The target is a STAS domain-containing protein from an unclassified Streptomyces, and the binder is a helical minibinder of 92 residues.

Target sequence: MSYDQPRIEVLLDQDEVRVVVLSGEFDIDNVEPVREVLTAAARDGVRRVVDVTRLVFADSSLLTTLLASRRDGPLVLAGPVPPQFAQLLRLSSAESVLEIAPTLDDARSFRPSPRRDP

Starting binder: ERRRRLEKMRRFLIRLAKGNDAEEALEELLSRLEQLPHEPEDFDEEFIEEVFEKVNDFIEEYGKPKGYPEEVAIEFKAAFFDLLFLLVELLQ

The predicted pose of the binder on its target:
């Protein structure tokens, strides 16, 4: 059974930004911890950045999790987006609604949309 | 493992369709996908674009009249292409 283990790494907060790094393979069996980490960050009131550069595989379960998390506040993905996940985003048209920055540094500096802020 | 992933994705799609009153149309689309030829070369770029068009038509018929956010369309598209790619992998 040779596959990349899913890994979620939460970096220390810097400038009120919390970075969540996703590595390996994600599907319906292992996306719940991603949702939990993102929900906790929103409760803590930090700006949320998801680093997707280390994803080996991700299906629609992860995409749905990321989309749904936007209801709790702004979310920015840090690229470059790996080819497999980029294809999923293109085919689903998710690029039209997800905030994706070219690099982690760009994502940390991103100004979130005020539409979701009451 | 691939069969279990396929069943999980099918179940996810059915749950999403139930939330949008699209169960019957989804079952029709899934039935067509399951009847596809078993030859990998039939899944070229032109075929994928045809499936993409049919998925868009499905979403327009069942999603848009309810004033649904773009996110619902994205979720259905992503799940459909996940299912399609799993089926292609099973043929290889």
């Amino acid at each position: 059974m040779s596959y990349d283990q899913p890994r979620i790494e939460v970096l220390l907060d810097q400038d009120e930004v919390r970075v969540v790094v996703l590595s390996g393979e994600f599907d319906i069996d292992n996306v719940e911890p991603v949702r939990e980490v993102l929900t906790a960050a929103a409760r803590d009131g930090v700006r949320r950045v998801v680093d997707v550069t280390r994803l080996v595989f991700a299906d629609s379960s992860l995409l749905t999790t990321l989309l749904a998390s936007r209801r709790d506040g702004p979310l920015v993905l840090a690229g470059p987006v790996p080819p497999q996940f980029a294809q999923l985003l293109r085919l689903s048209s998710a690029e039209s609604v997800l905030e994706i920055a070219p690099t982690l540094d760009d994502a940390r500096s991103f100004r979130p949309s005020p539409r979701r802020d009451p | 493992e691939r069969r279990r992933r396929l069943e999980k994705m099918r179940r996810f799609l059915i749950r999403l369709a139930k939330g949008n009153d699209a169960e019957e149309a989804l079952e029709e689309l899934l039935s067509r996908l399951e009847q596809l030829p078993h030859e990998p070369e039939d899944f070229d770029e032109e075929f994928i674009e045809e499936v993409f068009e049919k998925v868009n038509d499905f979403i327009e018929e069942y999603g848009k009249p309810k004033g649904y956010p773009e996110e619902v369309a994205i979720e259905f598209k992503a799940a459909f292409f996940d299912l399609l790619f799993l089926l292609v992998e099973l043929l290889q």

The site centres on the target's helical residues S60, T64, L67, L88, L91 and V97, bordered by I28, D29 and D59 in loops and by the charged R70. The binder lays helix 4 across this surface, with helices 1 and 3 adding contacts. Every structure and outcome here is computed, and none has been measured. Each candidate is built on the best design so far and compared with it.

## Candidate 1

What does E70A/E71R do at two neighbouring glutamates in the binder's helix 4?

Result: It underperforms the starting design in silico. E70 hydrogen bonds to the target's S96, and E71 forms a salt bridge with its R70. Alanine cannot make that hydrogen bond, and arginine brings a like charge toward the target's R70. Either could explain why no reliable pose emerges.

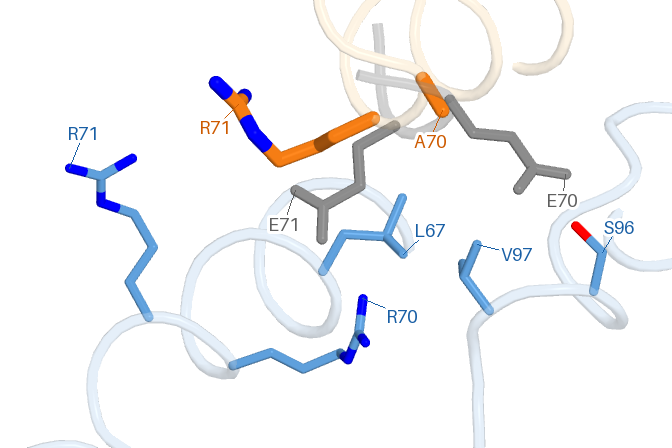
E70A/E71R near the target's R70, S96 and V97, with old side chains gray, new ones orange and target residues blue. Throughout, dashed lines are the polar contacts of just the one model drawn; the description keeps to bonds found in a majority of the models.

## Candidate 2

How does I74L/E75D fare in the middle of helix 4?

Result: The pair is expected to reduce affinity sharply, and the binder has no dependable placement. Its I74 normally nestles among the target's L67, S92, S93, A94 and V97, while E75 only grazes T64 and L67. Leucine's different branching may fit poorly, though the shorter aspartate could also contribute.

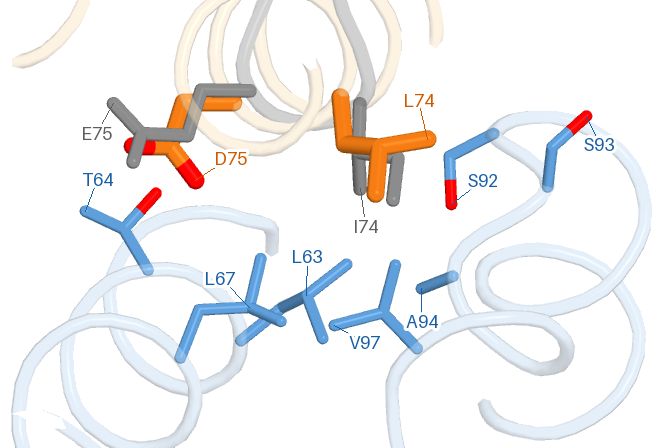
I74L/E75D beside the target's T64, L67, S92, A94 and V97.

## Candidate 3

What comes of R5F/E70Q, in helices 1 and 4?

Result: Predicted affinity is about the same, and the starting design stays. The binder's Q70 keeps the hydrogen bond to the target's S96 and the contact with V97, suggesting that these need no negative charge. F5 finds no lasting partner. The binder's F81 gains contacts while helix 1 loses some.

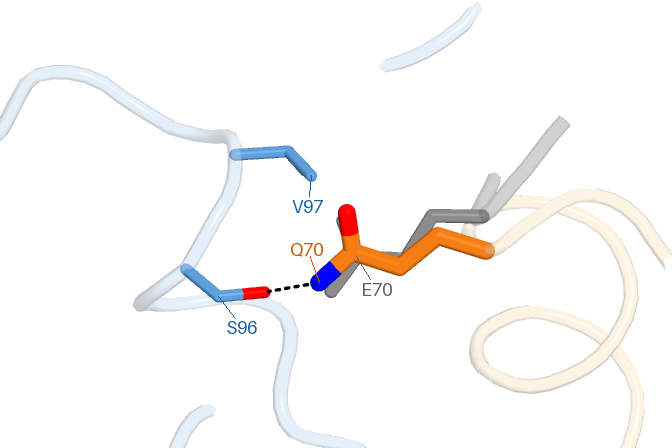
E70Q with the target's S96 and V97.

## Candidate 4

What happens with F52I/D82H, in helices 3 and 4?

Result: This candidate underperforms badly in silico, with no trustworthy pose. The binder's F52 rested on the target's L91, and D82 hydrogen bonded to the target's S60, including its backbone. Although D82 sits near a like charge, the target's D59, its bonds may be worth that cost. F52I could share the blame.

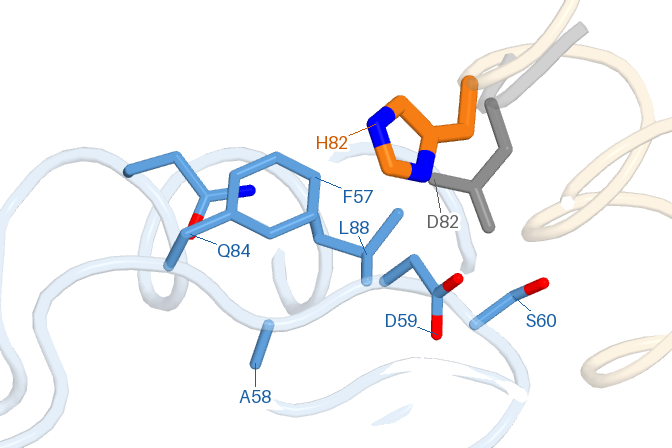
D82H among the target's F57, D59, S60 and L88.

## Candidate 5

How does helix 4 take E75L/F81Y?

Result: Affinity is expected to hold roughly level, so neither change is kept. The binder's L75 lies against the target's T64 and L67. Y81 retains the contact F81 had with the target's L91, adds L88, and hydrogen bonds to Q84 and Q87. Helix 1 meanwhile loses contacts with the target's D29, D59 and T64, perhaps cancelling those gains.

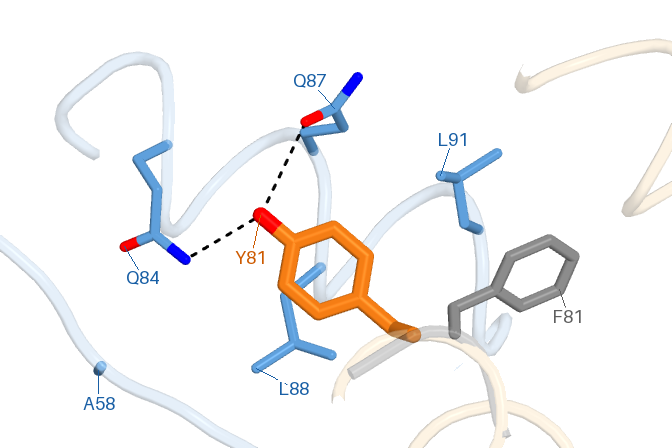
F81Y with the target's Q84, Q87, L88 and L91.

## Candidate 6

And E75S/L91K, also in helix 4?

Result: It outperforms the starting design in silico and becomes the best design so far. Where the binder's E75 only brushed the surface, S75 sits against the target's T64 and hydrogen bonds to it, as a small hydroxyl side chain is well suited to do. Binder position 91 has no lasting contact before or after, so serine is the likelier contributor, though it is not tested alone.

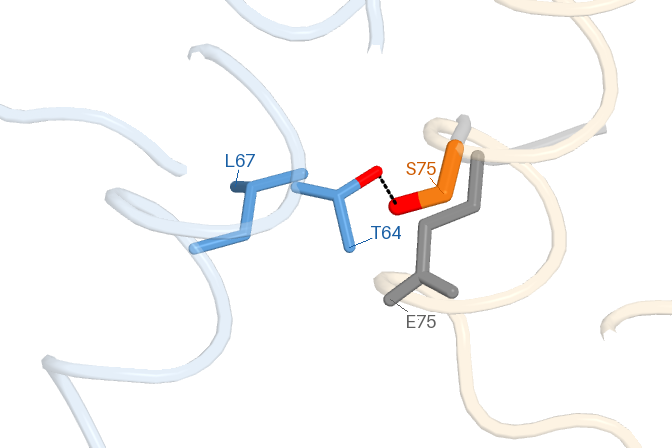
E75S next to the target's T64 and L67.

## Candidate 7

What is the effect of E34K/P69S, in the binder's loops?

Result: These changes are expected to enhance affinity, and both are carried forward. Neither position holds a steady contact with the target, before or after. The binder's F85 regains a contact with the target's L91 that the previous candidate lost, but the contacts do not explain how the loop changes help.

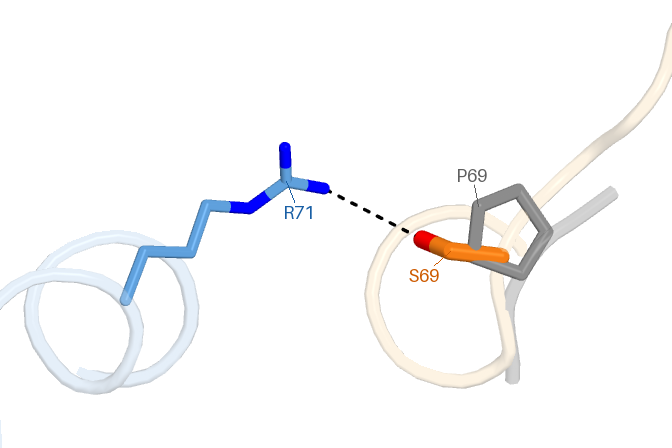
P69S with the target's R71.

## Candidate 8

Where does R5Q/F81Q, in helices 1 and 4, leave the design?

Result: A large reduction in affinity is predicted. Binder position 5 stays clear of the target. Q81 still reaches the target's L91 and adds L88, but a polar amide is probably a poor substitute for an aromatic ring against leucines. The binder's K8 and F12 also lose contacts.

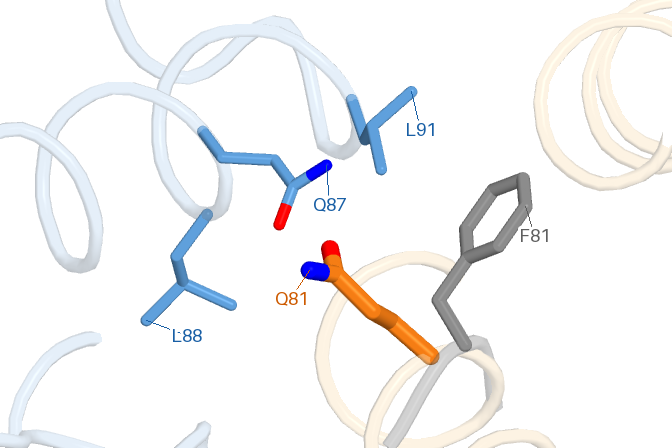
F81Q facing the target's Q87, L88 and L91.

## Candidate 9

How does the binder respond to F12Y/E70N, in helices 1 and 4?

Result: It underperforms by a wide margin in silico. The binder's F12 was packed against the target's I28, S60, S61 and T64, and Y12 trades all that for a hydrogen bond to T64. N70 hardly reaches the target's V97, and the binder's K8 and M9 lose their packing. The added hydroxyl may be displacing helix 1.

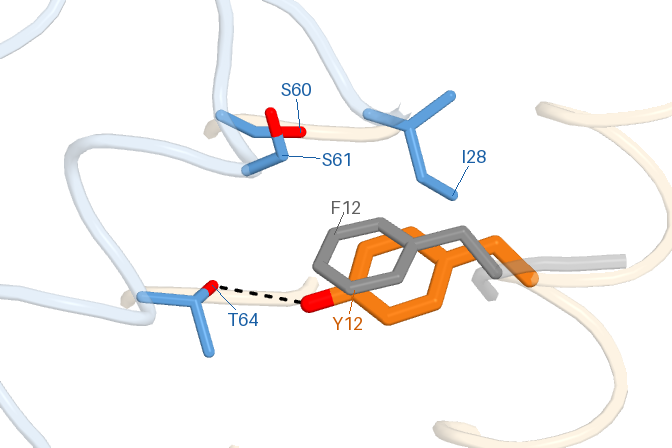
F12Y with the target's I28, S60, S61 and T64.

## Candidate 10

What about F12L/S69D, in helix 1 and a loop?

Result: This pair is expected to reduce affinity. The binder's L12 merely skims the target's S60, and position 69 still has no steady contact. Leucine is hydrophobic, but it seems too small to cover the patch that the phenyl ring spanned.

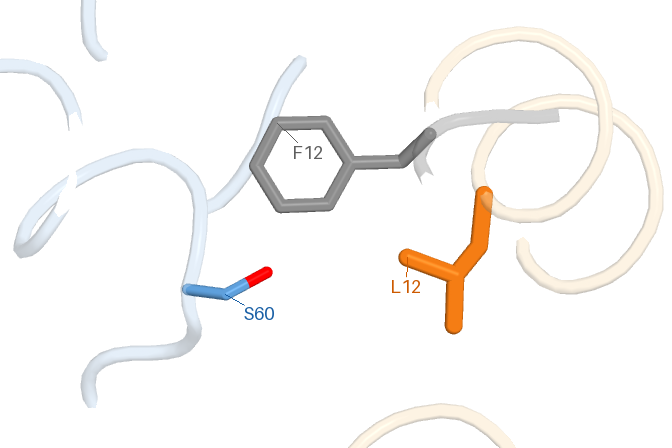
F12L near the target's S60, with the old binder overlaid on the new pose.

## Candidate 11

What does E71R/F85Y do in helix 4?

Result: Modelled affinity falls steeply. The binder's E71 loses its salt bridge with the target's R70 and its packing on L67, and the new arginine lies near the target's own R71, where repulsion is likely. The binder's Y85 also gives up the contact with the target's L91, so both changes are suspects.

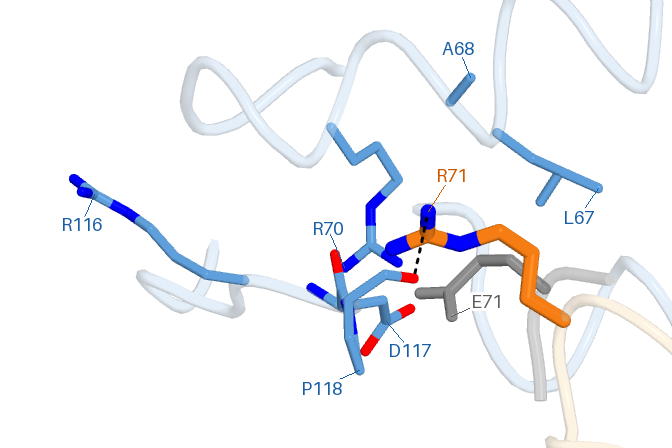
E71R near the target's L67, A68 and R70.

## Candidate 12

How does F12H/D82H, a histidine each in helices 1 and 4, compare?

Result: It severely underperforms the best design so far in silico, and no convincing pose is found. The changes remove both the binder's phenyl ring at the target's I28 and T64 and its carboxylate at S60. Both candidates with D82H lack a reliable pose, though each carries a second change.

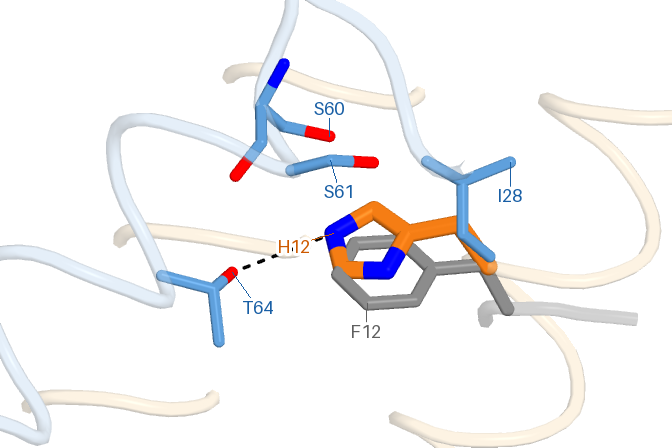
F12H beside the target's I28, S60, S61 and T64.

## Candidate 13

What follows from M9E/F85W, in helices 1 and 4?

Result: Affinity is expected to drop substantially. The binder's M9 lay against the target's D59, whereas E9 only grazes S60, plausibly because the two acids repel. The bulkier W85 contacts the target's F57 instead of L91, and the binder's K8 and F12 lose their hold on the target's I28.

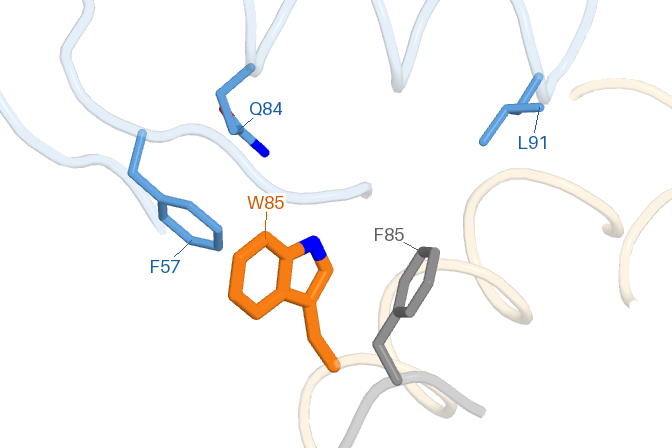
F85W among the target's F57, Q84 and L91.

## Candidate 14

How do the same positions handle M9S/F85Y?

Result: The candidate underperforms in silico. The binder's S9 is apparently too short to reach the target's D59. Y85 hydrogen bonds to the target's Q87 but leaves L91. Neither tyrosine nor tryptophan at binder position 85 has kept phenylalanine's contact with that leucine.

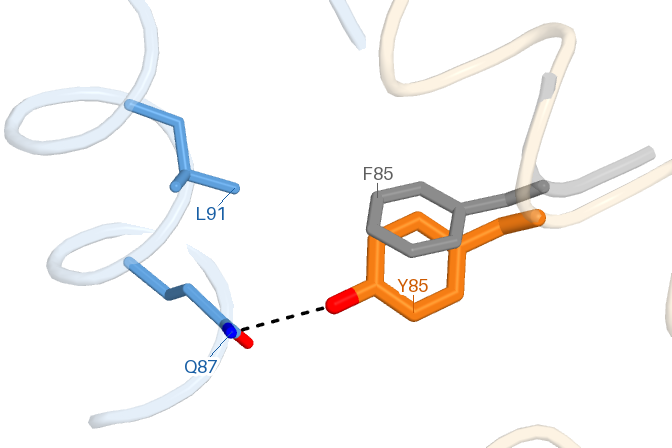
F85Y with the target's Q87 and L91.

## Candidate 15

What does D44N/F52H bring, in a loop and helix 3?

Result: The pair is expected to enhance affinity and becomes the best design so far. Like F52, the binder's H52 rests on the target's L91, but it also hydrogen bonds to that residue's backbone. A ring that can both pack and bond probably explains the gain. Binder position 44 has no lasting contact either way, though an indirect effect is possible.

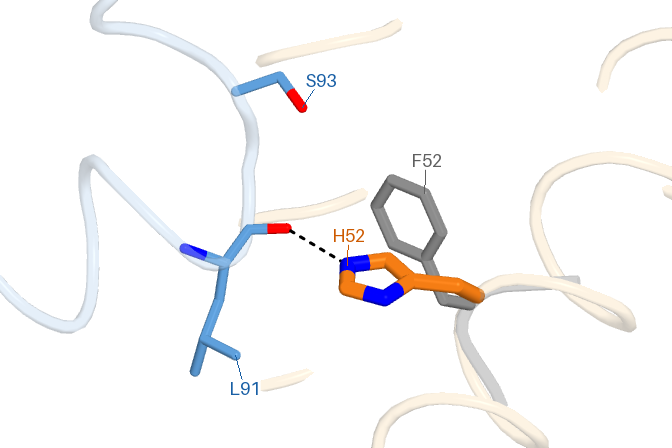
F52H with the target's L91 and S93.

## Candidate 16

How does K8R/F12Q play out in helix 1?

Result: In silico, it underperforms. The binder's R8 preserves the salt bridge with the target's D29 and the contact with I28, although it no longer packs against D29. Q12 only brushes the target's I28, S60, S61 and T64, so the missing ring is the likelier cause.

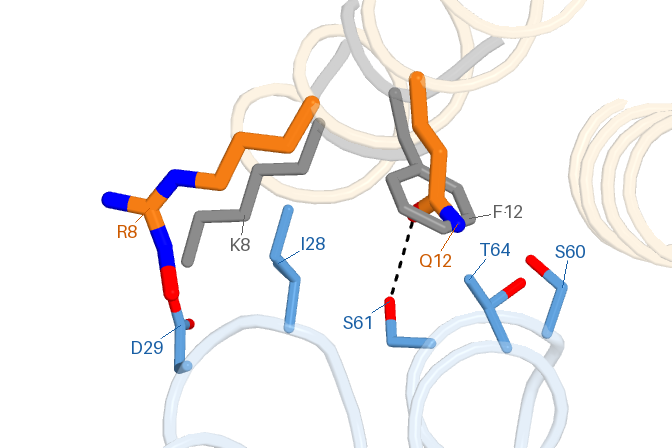
K8R/F12Q with the target's I28, D29, S60, S61 and T64.

## Candidate 17

What happens with M9K/E71W, in helices 1 and 4?

Result: Predicted affinity barely moves, and the changes are not kept. The binder's K9 replaces packing with a salt bridge to the target's D59. W71 gives up salt bridges to the target's R70 and R115, lying instead against its L67, A68 and R71. Gains and losses may balance, or both changes may be neutral.

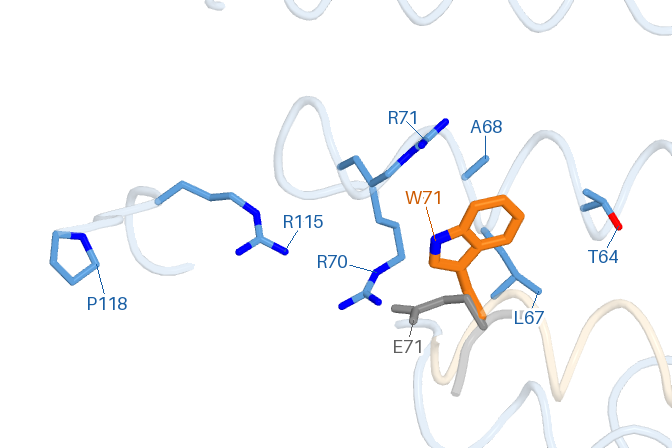
E71W among the target's L67, A68, R70, R71 and R115.

## Candidate 18

And I59V/S75A, in helices 3 and 4?

Result: Together they are expected to reduce affinity. Without a hydroxyl, the binder's A75 loses the hydrogen bond to the target's T64 and scarcely touches it, which supports a role for serine here. Binder position 59 makes no steady target contact, but valine could alter the binder's internal packing.

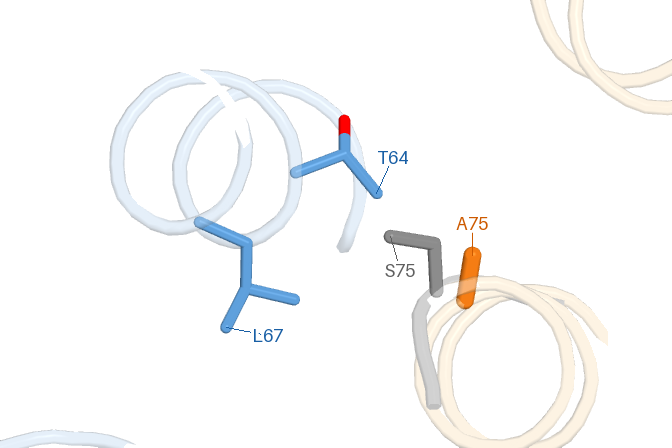
S75A next to the target's T64 and L67.

## Candidate 19

What comes of F12Y/A78M, in helices 1 and 4?

Result: It underperforms heavily in silico and yields no reliable pose. The binder's A78 fits against the target's S60 and L88, where methionine may simply lack room. F12Y also features in an earlier large loss, so crowding at position 78 remains an inference.

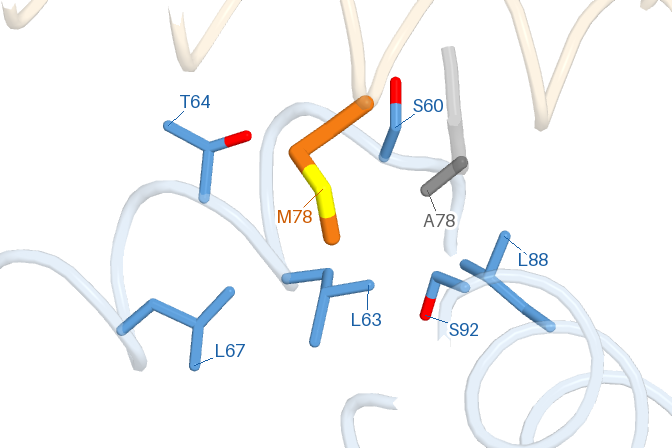
A78M among the target's S60, L63, T64, L88 and S92.

## What the target wants

The best design overall is candidate 15, which carries E34K/D44N/F52H/P69S/E75S/L91K. It outperforms the starting design by a wide margin in silico, and its interface is predicted with confidence.

Final binder: ERRRRLEKMRRFLIRLAKGNDAEEALEELLSRLKQLPHEPEDFNEEFIEEVHEKVNDFIEEYGKPKGYSEEVAISFKAAFFDLLFLLVELKQ

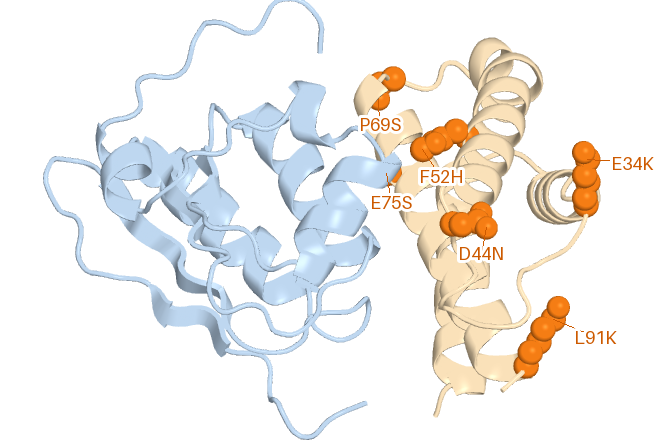
The whole final complex, with the target pale blue, the binder pale orange and side chains that differ from the start as orange spheres.

Changes always come in pairs here, so preferences at single positions are inferred. The predictions favor a close hydrophobic fit: the binder's F12 over the target's I28, S60, S61 and T64, its I74 between L67 and V97, and its small A78 against S60 and L88. Around the target's L91 they favor rings, with phenylalanine at binder position 85 and phenylalanine or tyrosine at 81.

They also favor well-placed polar groups: the binder's H52 bonding to the backbone of the target's L91, S75 to T64, and D82 to S60. At the edges, the binder's K8 pairs with the target's D29 and its E71 with R70 and R115, although a candidate with tryptophan at 71 and lysine at 9 does about as well.

The predictions argue against arginine at binder position 71, glutamate or serine at 9, histidine at 82, glutamine at 81, extra bulk at 78 or 85, and every replacement tried for F12 or I74. New hydrogen bonds look most useful when the existing packing survives.